# Reading a nanobody interface on a GNAT acetyltransferase

Our target is a GNAT family N-acetyltransferase from Acetobacterium, or possibly one domain of it. The site combines a helical surface, bearing both hydrophobic and charged side chains, with a neighboring strand and loops.

Here is the target: MGDIMETIHEGKNKFYIGADEDDPIAQVNFSLENENKIVIEHVYVSRELREQGIGKILVEKMVDYAREEHKKITSRCSYADEILTKNKEYADIYEQQ

And here is our starting binder, a nanobody: QVQLVESGGGLVQAGGSLRLSCAASGRTFSIKAVGWFRQAPGKEREIVGAINTVIDKPYYADSVRGRVTISRDYAQNTVYLQMNSLKPEDTAVYYCAAITKYVLFKIREEDVYDYWGQGTQVTVSS

Co-folded model of the target and the binder:
């Protein structure tokens, strides 16, 4: 429980928290629009984690991933759009549609 | 990669207040949490408090409960530790430290902190 809850794992086109990639307690799903742009498709956080800011941590994980890959980020997820728009520290990476 | 510099330590009378600063430089975007630790002579280093800098959620150790506040200045990449109602037993070297890897809920544990400042002395006289 401790280590599982402490680690963000990389899965197929996602980052997730939990013991099982197919039954995560939180995740962010993404796709590649092209070789230079990542699209955040969906953010899921289980009810027991919602009040702890895990969604923002997952969006920041996507930003860190994009920076390491030298790509920009856009989103089809209103939750992620709100976070990316409201936080100036993401302005260098975020491309609004 | 990340450098941390504490300031604001010094001599203060019991009952007084002091604000410590932790200025970060280098790859500051990689910082996910900042913790404040202290070590009194002959004692093990202990956590005072910490803040998850992604969600701005603080934690305070029971030993300082109600007497300290952690805050941040985003523009200056600085984290503050405000200490009030100081007691002689608060005398210690105070360190700030940073976590640059994702550790969601273990910001209370010293061994997850990968960058450390040099420390600043706080002395509380009777």

We number each chain sequentially, without an antibody numbering scheme. Every structure and every change in binding we discuss comes from computation, with nothing measured.

At the outset, the binder's CDR1 faces the target's acidic Glu60 and Asp64, and CDR2 lies against Ile57. CDR3 stretches from that helical surface to the target's N-terminal loop, around Met5 and Glu6. A script picks the substitutions, and each design is built on, and compared with, the best design so far. Substitutions are always in the binder.

## N52I

We begin in CDR2, where Asn52 only grazes the target's Ile57. Isoleucine here is predicted to destabilize the complex severely, and no reliable binding pose emerges. So faint a contact doesn't explain the loss; perhaps asparagine helps shape the loop.

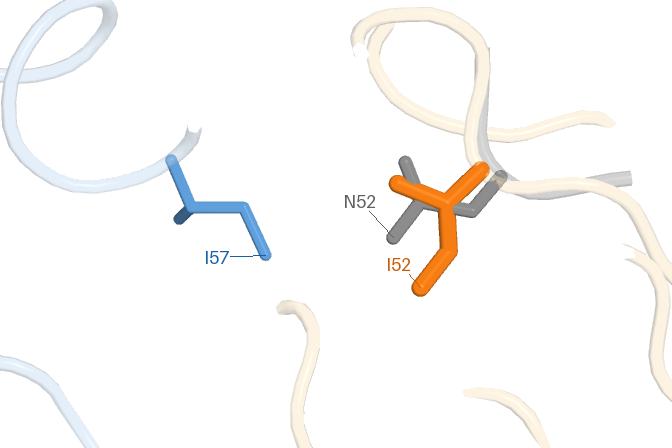
N52I beside the target's Ile57, with the old side chain gray, the new one orange and target residues blue. Throughout, dashed lines are the polar contacts of just the one model drawn; some don't hold up in repeat predictions, and the text doesn't count them.

## L104V

In CDR3, Leu104 rests against the target's Met5, Glu6, Ile17 and Ile57, with a backbone hydrogen bond to Glu6. Shortening it to valine is predicted to diminish binding. The hydrogen bond survives but the packing disappears, which suggests that valine lacks the reach.

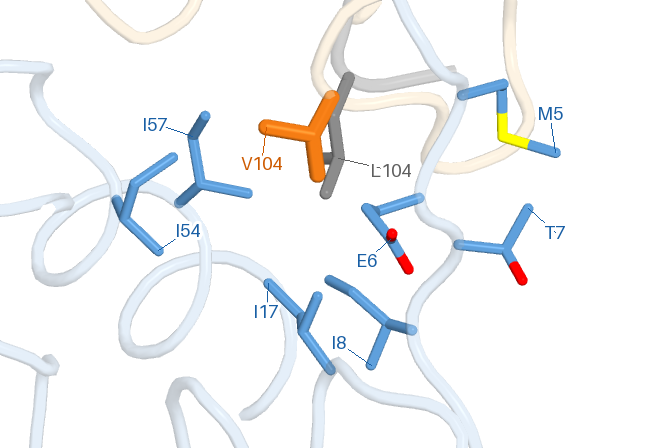
L104V with target residues including Met5, Glu6, Ile17 and Ile57.

## L104N

Now the same leucine, in its largely hydrophobic surroundings, becomes asparagine. The calculation disfavors this design and leaves its placement uncertain. Asparagine is roughly leucine's shape, but its polar amide is probably a poor partner for methionine and isoleucines.

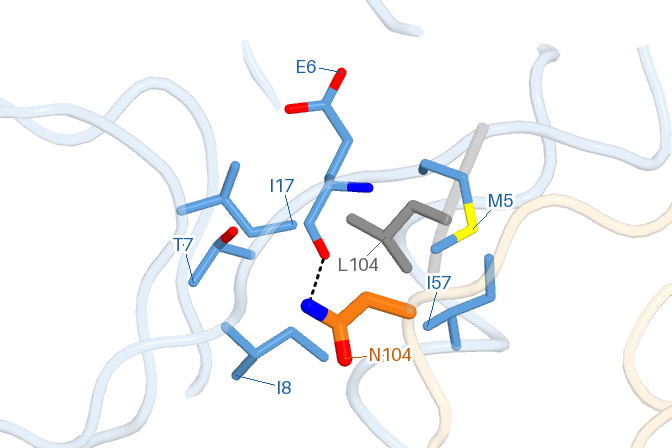
L104N with the target's Met5, Glu6, Ile17 and Ile57.

## K32N

Lys32, in CDR1, forms salt bridges with the target's Glu60 and Asp64. With asparagine there, the nanobody is predicted to bind far more weakly, and it finds no convincing pose. A short, neutral side chain presumably cannot replace a positive charge held between these carboxylates.

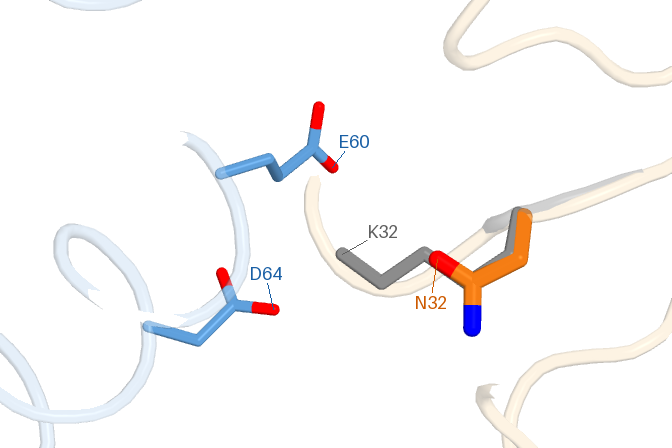
K32N laid onto the earlier design's pose, near the target's Glu60 and Asp64.

## F29R

Staying in CDR1, Phe29 just brushes the target's Glu60 and Arg67. Arginine in its place is predicted to improve binding. It makes a salt bridge with the target's Asp92 and lies against Arg67. That brings like charges together, but arginines can stack, and the new salt bridge plausibly outweighs the repulsion. We carry F29R forward.

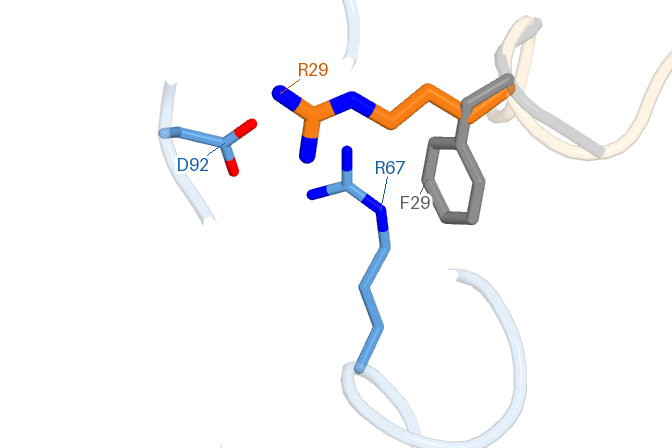
F29R with the target's Arg67 and Asp92.

## V54L

The binder's Val54, in CDR2, nestles against the target's Lys56, Ile57 and Glu60, with a backbone hydrogen bond to Lys56. Leucine is predicted to impair binding badly, leaving no dependable pose. It adds only one carbon, but it also moves the branch point away from the backbone, and that shape may not fit.

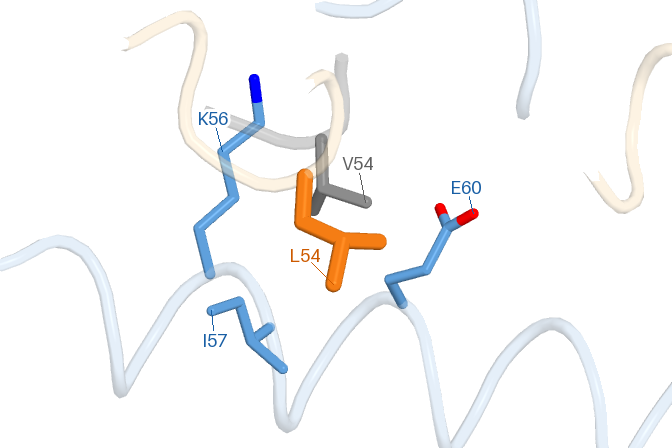
V54L laid onto the earlier design's pose, by the target's Lys56, Ile57 and Glu60.

## I55Q

Next door, Ile55 covers the target's Gly53, Lys56 and Ile57. Glutamine is strongly disfavored by the calculation, which cannot settle the binder in place. Glycine has no side chain, so it leaves room for close nonpolar packing that a flexible, polar residue probably supplies poorly.

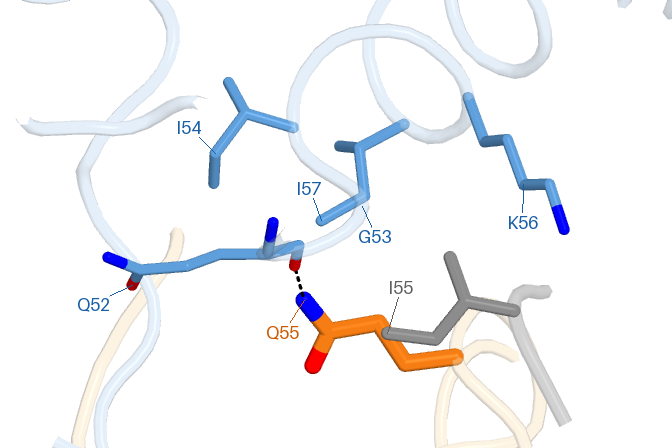
I55Q with the target's stretch from Gln52 to Ile57.

## V54W

Back to Val54 and its seat on the target's Lys56, Ile57 and Glu60, this time with tryptophan. The substitution is predicted to destabilize the complex greatly, and no trustworthy pose remains. The large indole likely has no room where the backbone comes so close to the target.

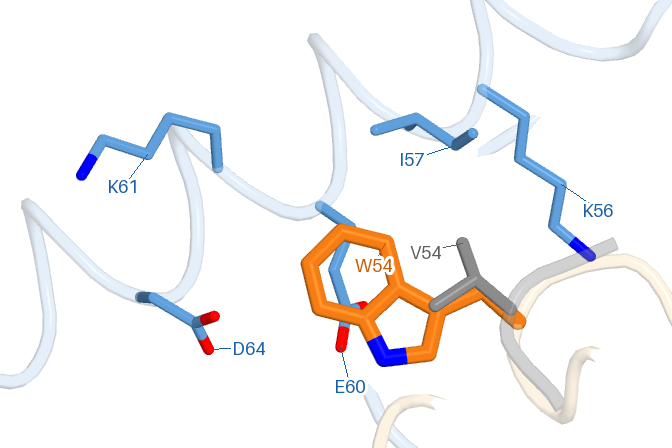
V54W laid onto the earlier design's pose, with target residues including Lys56, Ile57 and Glu60.

## Y102H and K106G

Here two CDR3 residues change together. Tyr102 leans on the target's Ile8, Ile57 and Lys61 and hydrogen-bonds to Asp64, while Lys106 has no lasting contact in the best design so far. The pair is predicted to diminish binding.

His102 keeps the Asp64 bond and touches Ile8 and Lys61, but loses Ile57. Gly106 contacts nothing steadily, and the framework's Tyr74 leaves the target's Glu89. A smaller ring or a looser loop could be responsible; we cannot separate them.

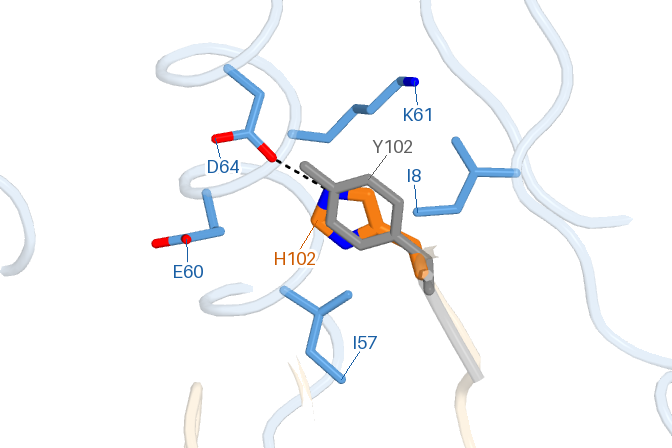
Y102H with target residues including Ile8, Ile57, Lys61 and Asp64.

## K32V

What if Lys32, the partner of the target's Glu60 and Asp64, becomes valine? This design is predicted to bind much more weakly. Val32 merely grazes Ile57, and the whole binder shifts. Its Arg29 trades the target's Arg67 and Asp92 for a salt bridge with Glu89, its Val54 exchanges Glu60 for Gly53, and its Ile55 picks up Gln52. The lysine's charge seems to hold the nanobody in register.

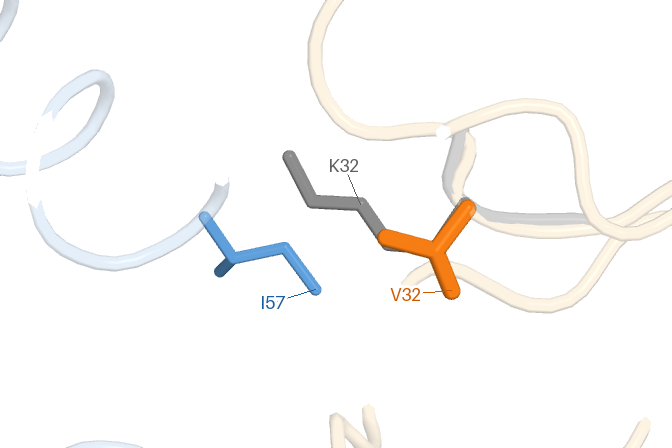
K32V near the target's Ile57, with the old binder laid onto the new pose.

## V54I

Now isoleucine replaces Val54 against the target's Lys56, Ile57 and Glu60. Predicted binding is essentially unchanged. The packing and the backbone hydrogen bond both persist. Unlike its isomer leucine, isoleucine branches at the beta carbon as valine does, so shape appears to matter more than one added carbon. With nothing gained, we keep valine.

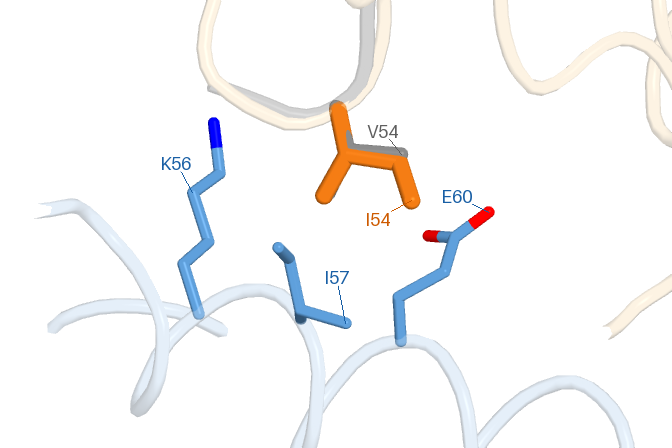
V54I with the target's Lys56, Ile57 and Glu60.

## Y102G

Glycine strips Tyr102 of the side chain that meets the target's Ile8, Ile57, Lys61 and Asp64. That is predicted to impair binding severely, and the pose becomes unreliable. We probably pay both for the missing contacts and for a more flexible CDR3.

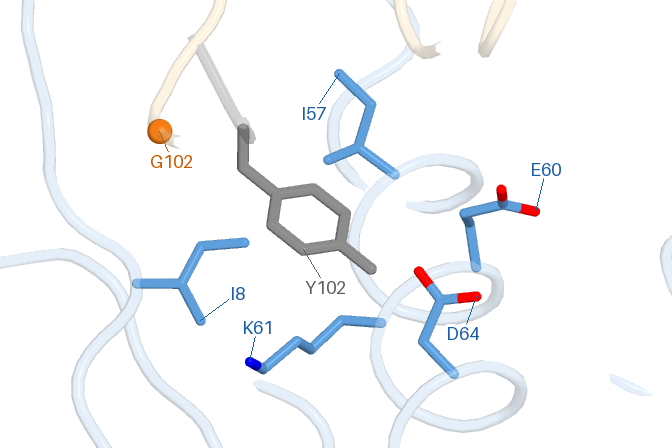
Y102G laid onto the earlier design's pose, with target residues including Ile8, Ile57, Lys61 and Asp64.

## V54Y

Tyrosine takes the place of Val54, again facing the target's Lys56, Ile57 and Glu60. The calculation heavily disfavors it and offers no credible pose. A hydroxyl could in principle bond to the charged neighbors, but the ring is likely too bulky.

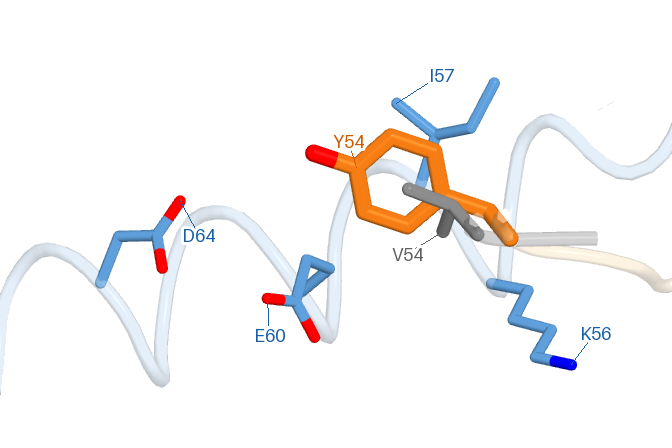
V54Y with the target's Lys56, Ile57, Glu60 and Asp64.

## R29K and I55V

These are both conservative substitutions. Arg29 lies on the target's Arg67 and pairs with Asp92, while Ile55 covers Gly53, Lys56 and Ile57. Together they are predicted to diminish binding sharply, with no well-defined pose. Lysine lacks arginine's flat, stackable head, and valine offers less surface than isoleucine. Either or both might matter.

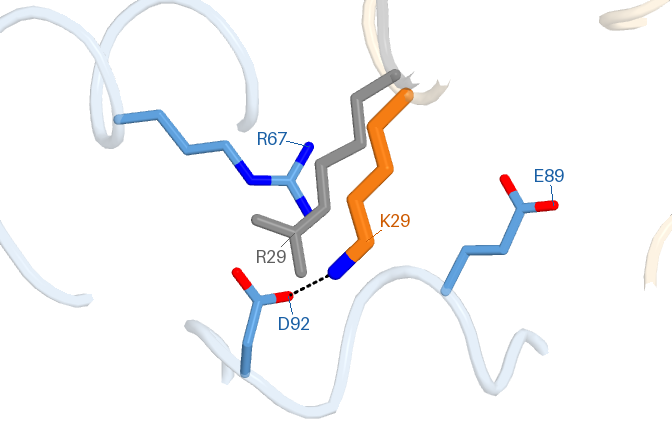
R29K with the target's Arg67, Glu89 and Asp92.

## K101Y and L104I

Back in CDR3, Lys101 has no persistent target contact, and Leu104 touches only Ile57 in the best design so far. This double substitution is predicted to boost binding.

Tyr101 makes no steady contact either, but Ile104 meets the target's Glu6, Ile17, Ile54 and Ile57. The backbones of binder residues 104, 105 and 106 also regain hydrogen bonds to Glu6. Isoleucine may combine the reach valine lacked with a preference for an extended backbone, though Tyr101 could contribute indirectly. We carry both forward.

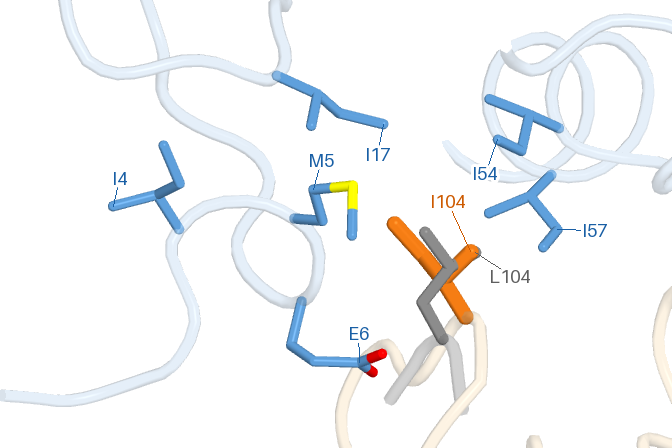
L104I with target residues including Glu6, Ile17, Ile54 and Ile57.

## V54F and F105S

Val54 still sits on the target's Lys56, Ile57 and Glu60. Phe105 contacts the target's Met5, Glu6, Gln52 and Ile54, with a backbone hydrogen bond to Glu6. Changing both is predicted to destabilize the complex drastically, and the binder's position is left unresolved. The earlier aromatics at position 54 make Phe54 a suspect, but serine also removes a broad packing surface.

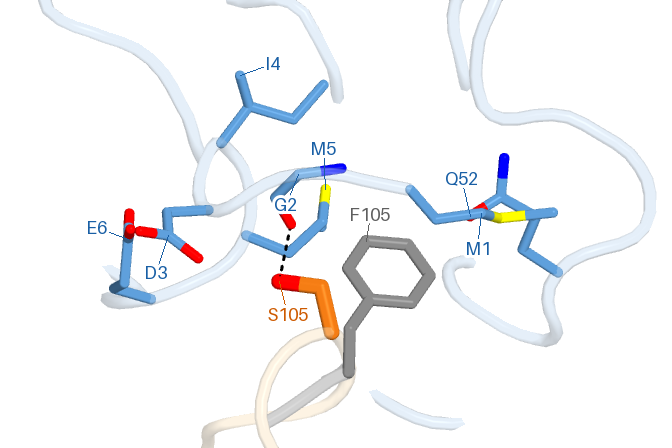
F105S with the target's Met1 through Glu6, and Gln52.

## F105I

Now Phe105 changes alone, its ring on the target's Met5, Glu6, Gln52 and Ile54 giving way to isoleucine. The design is predicted to bind more weakly. The backbone bond to Glu6 stays, but the packing goes. The binder's Ile55 also loses the target's Lys56, and Ile104 loses Ile57. Being hydrophobic is apparently not enough; the ring's breadth seems to count.

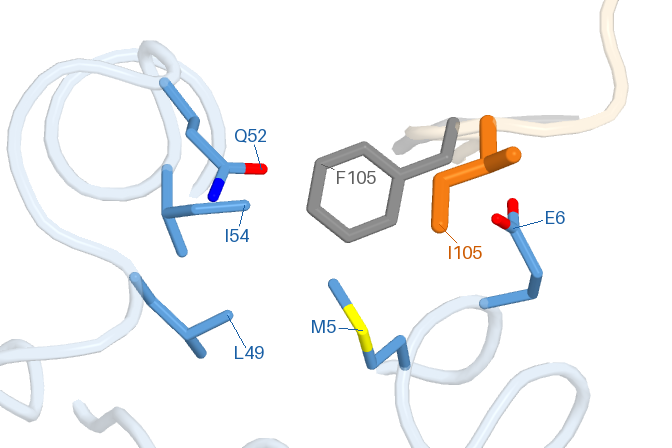
F105I with the target's Met5, Glu6, Leu49, Gln52 and Ile54.

## V112P

Further along CDR3, Val112 makes no regular contact with the target. Proline here is predicted to stabilize the complex substantially, although it makes no such contact either.

Elsewhere, the binder's Arg108 gains a salt bridge with the target's Glu6, and Tyr102 gains packing on Ile57. Meanwhile Ile104 gives up Ile57, and both Ile104 and Phe105 lose their backbone bonds to Glu6. These trades don't clearly explain so large a gain; proline may restrain the loop in a useful shape. We keep it.

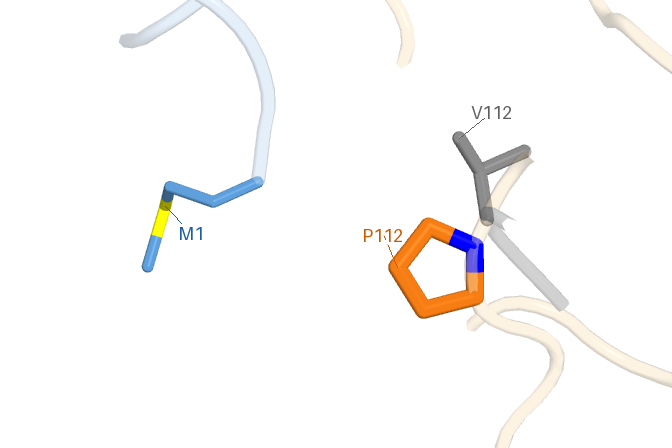
V112P with the target's Met1.

## K32N

We revisit asparagine at position 32 in this altered background, where lysine still bridges the target's Glu60 and Asp64. Once more, it is predicted to impair binding greatly. Asn32 holds no stable contact, and the gains elsewhere apparently cannot cover for the lost salt bridges.

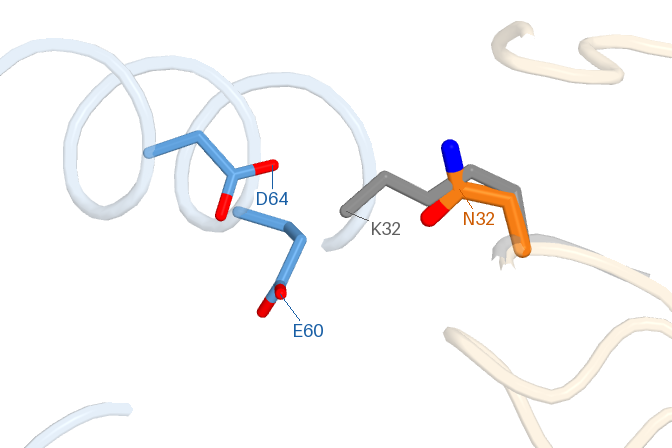
K32N with the target's Glu60 and Asp64.

## What this target wants

The best design overall carries F29R, K101Y, L104I and V112P. It is predicted to bind far more tightly than the starting nanobody, and its interface is modelled with confidence.

Here is its sequence: QVQLVESGGGLVQAGGSLRLSCAASGRTRSIKAVGWFRQAPGKEREIVGAINTVIDKPYYADSVRGRVTISRDYAQNTVYLQMNSLKPEDTAVYYCAAITYYVIFKIREEDPYDYWGQGTQVTVSS

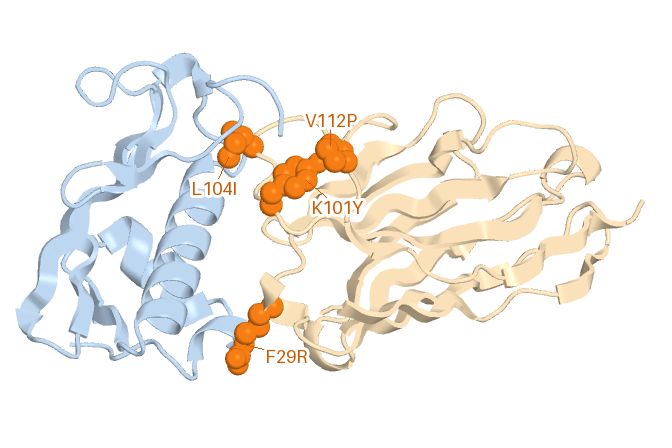
The final complex, with the target pale blue, the binder pale orange and side chains that differ from the start as orange spheres.

So what do the predictions favor? In CDR1, they favor positive charge: Lys32 for the target's Glu60 and Asp64, and Arg29 for Asp92. In CDR2, they favor a compact, beta-branched valine or isoleucine at position 54 and isoleucine at 55, around the target's Lys56 and Ile57. Asn52 is worth keeping too.

In CDR3, they favor Tyr102, which combines packing with a hydrogen bond to the target's Asp64. Position 104 suits a hydrophobic residue long enough to reach the target's Ile17, and position 105 prefers phenylalanine to isoleucine. Arg108 pairs with the target's Glu6, and Pro112 appears to help indirectly.

The predictions argue against neutral residues at binder position 32, leucine or aromatics at 54, polar amides at 55 or 104, and shrinking 102 or 104. On this target, they reward matched charges and closely fitted hydrophobic shapes, and even a residue that never steadily touches the target can matter.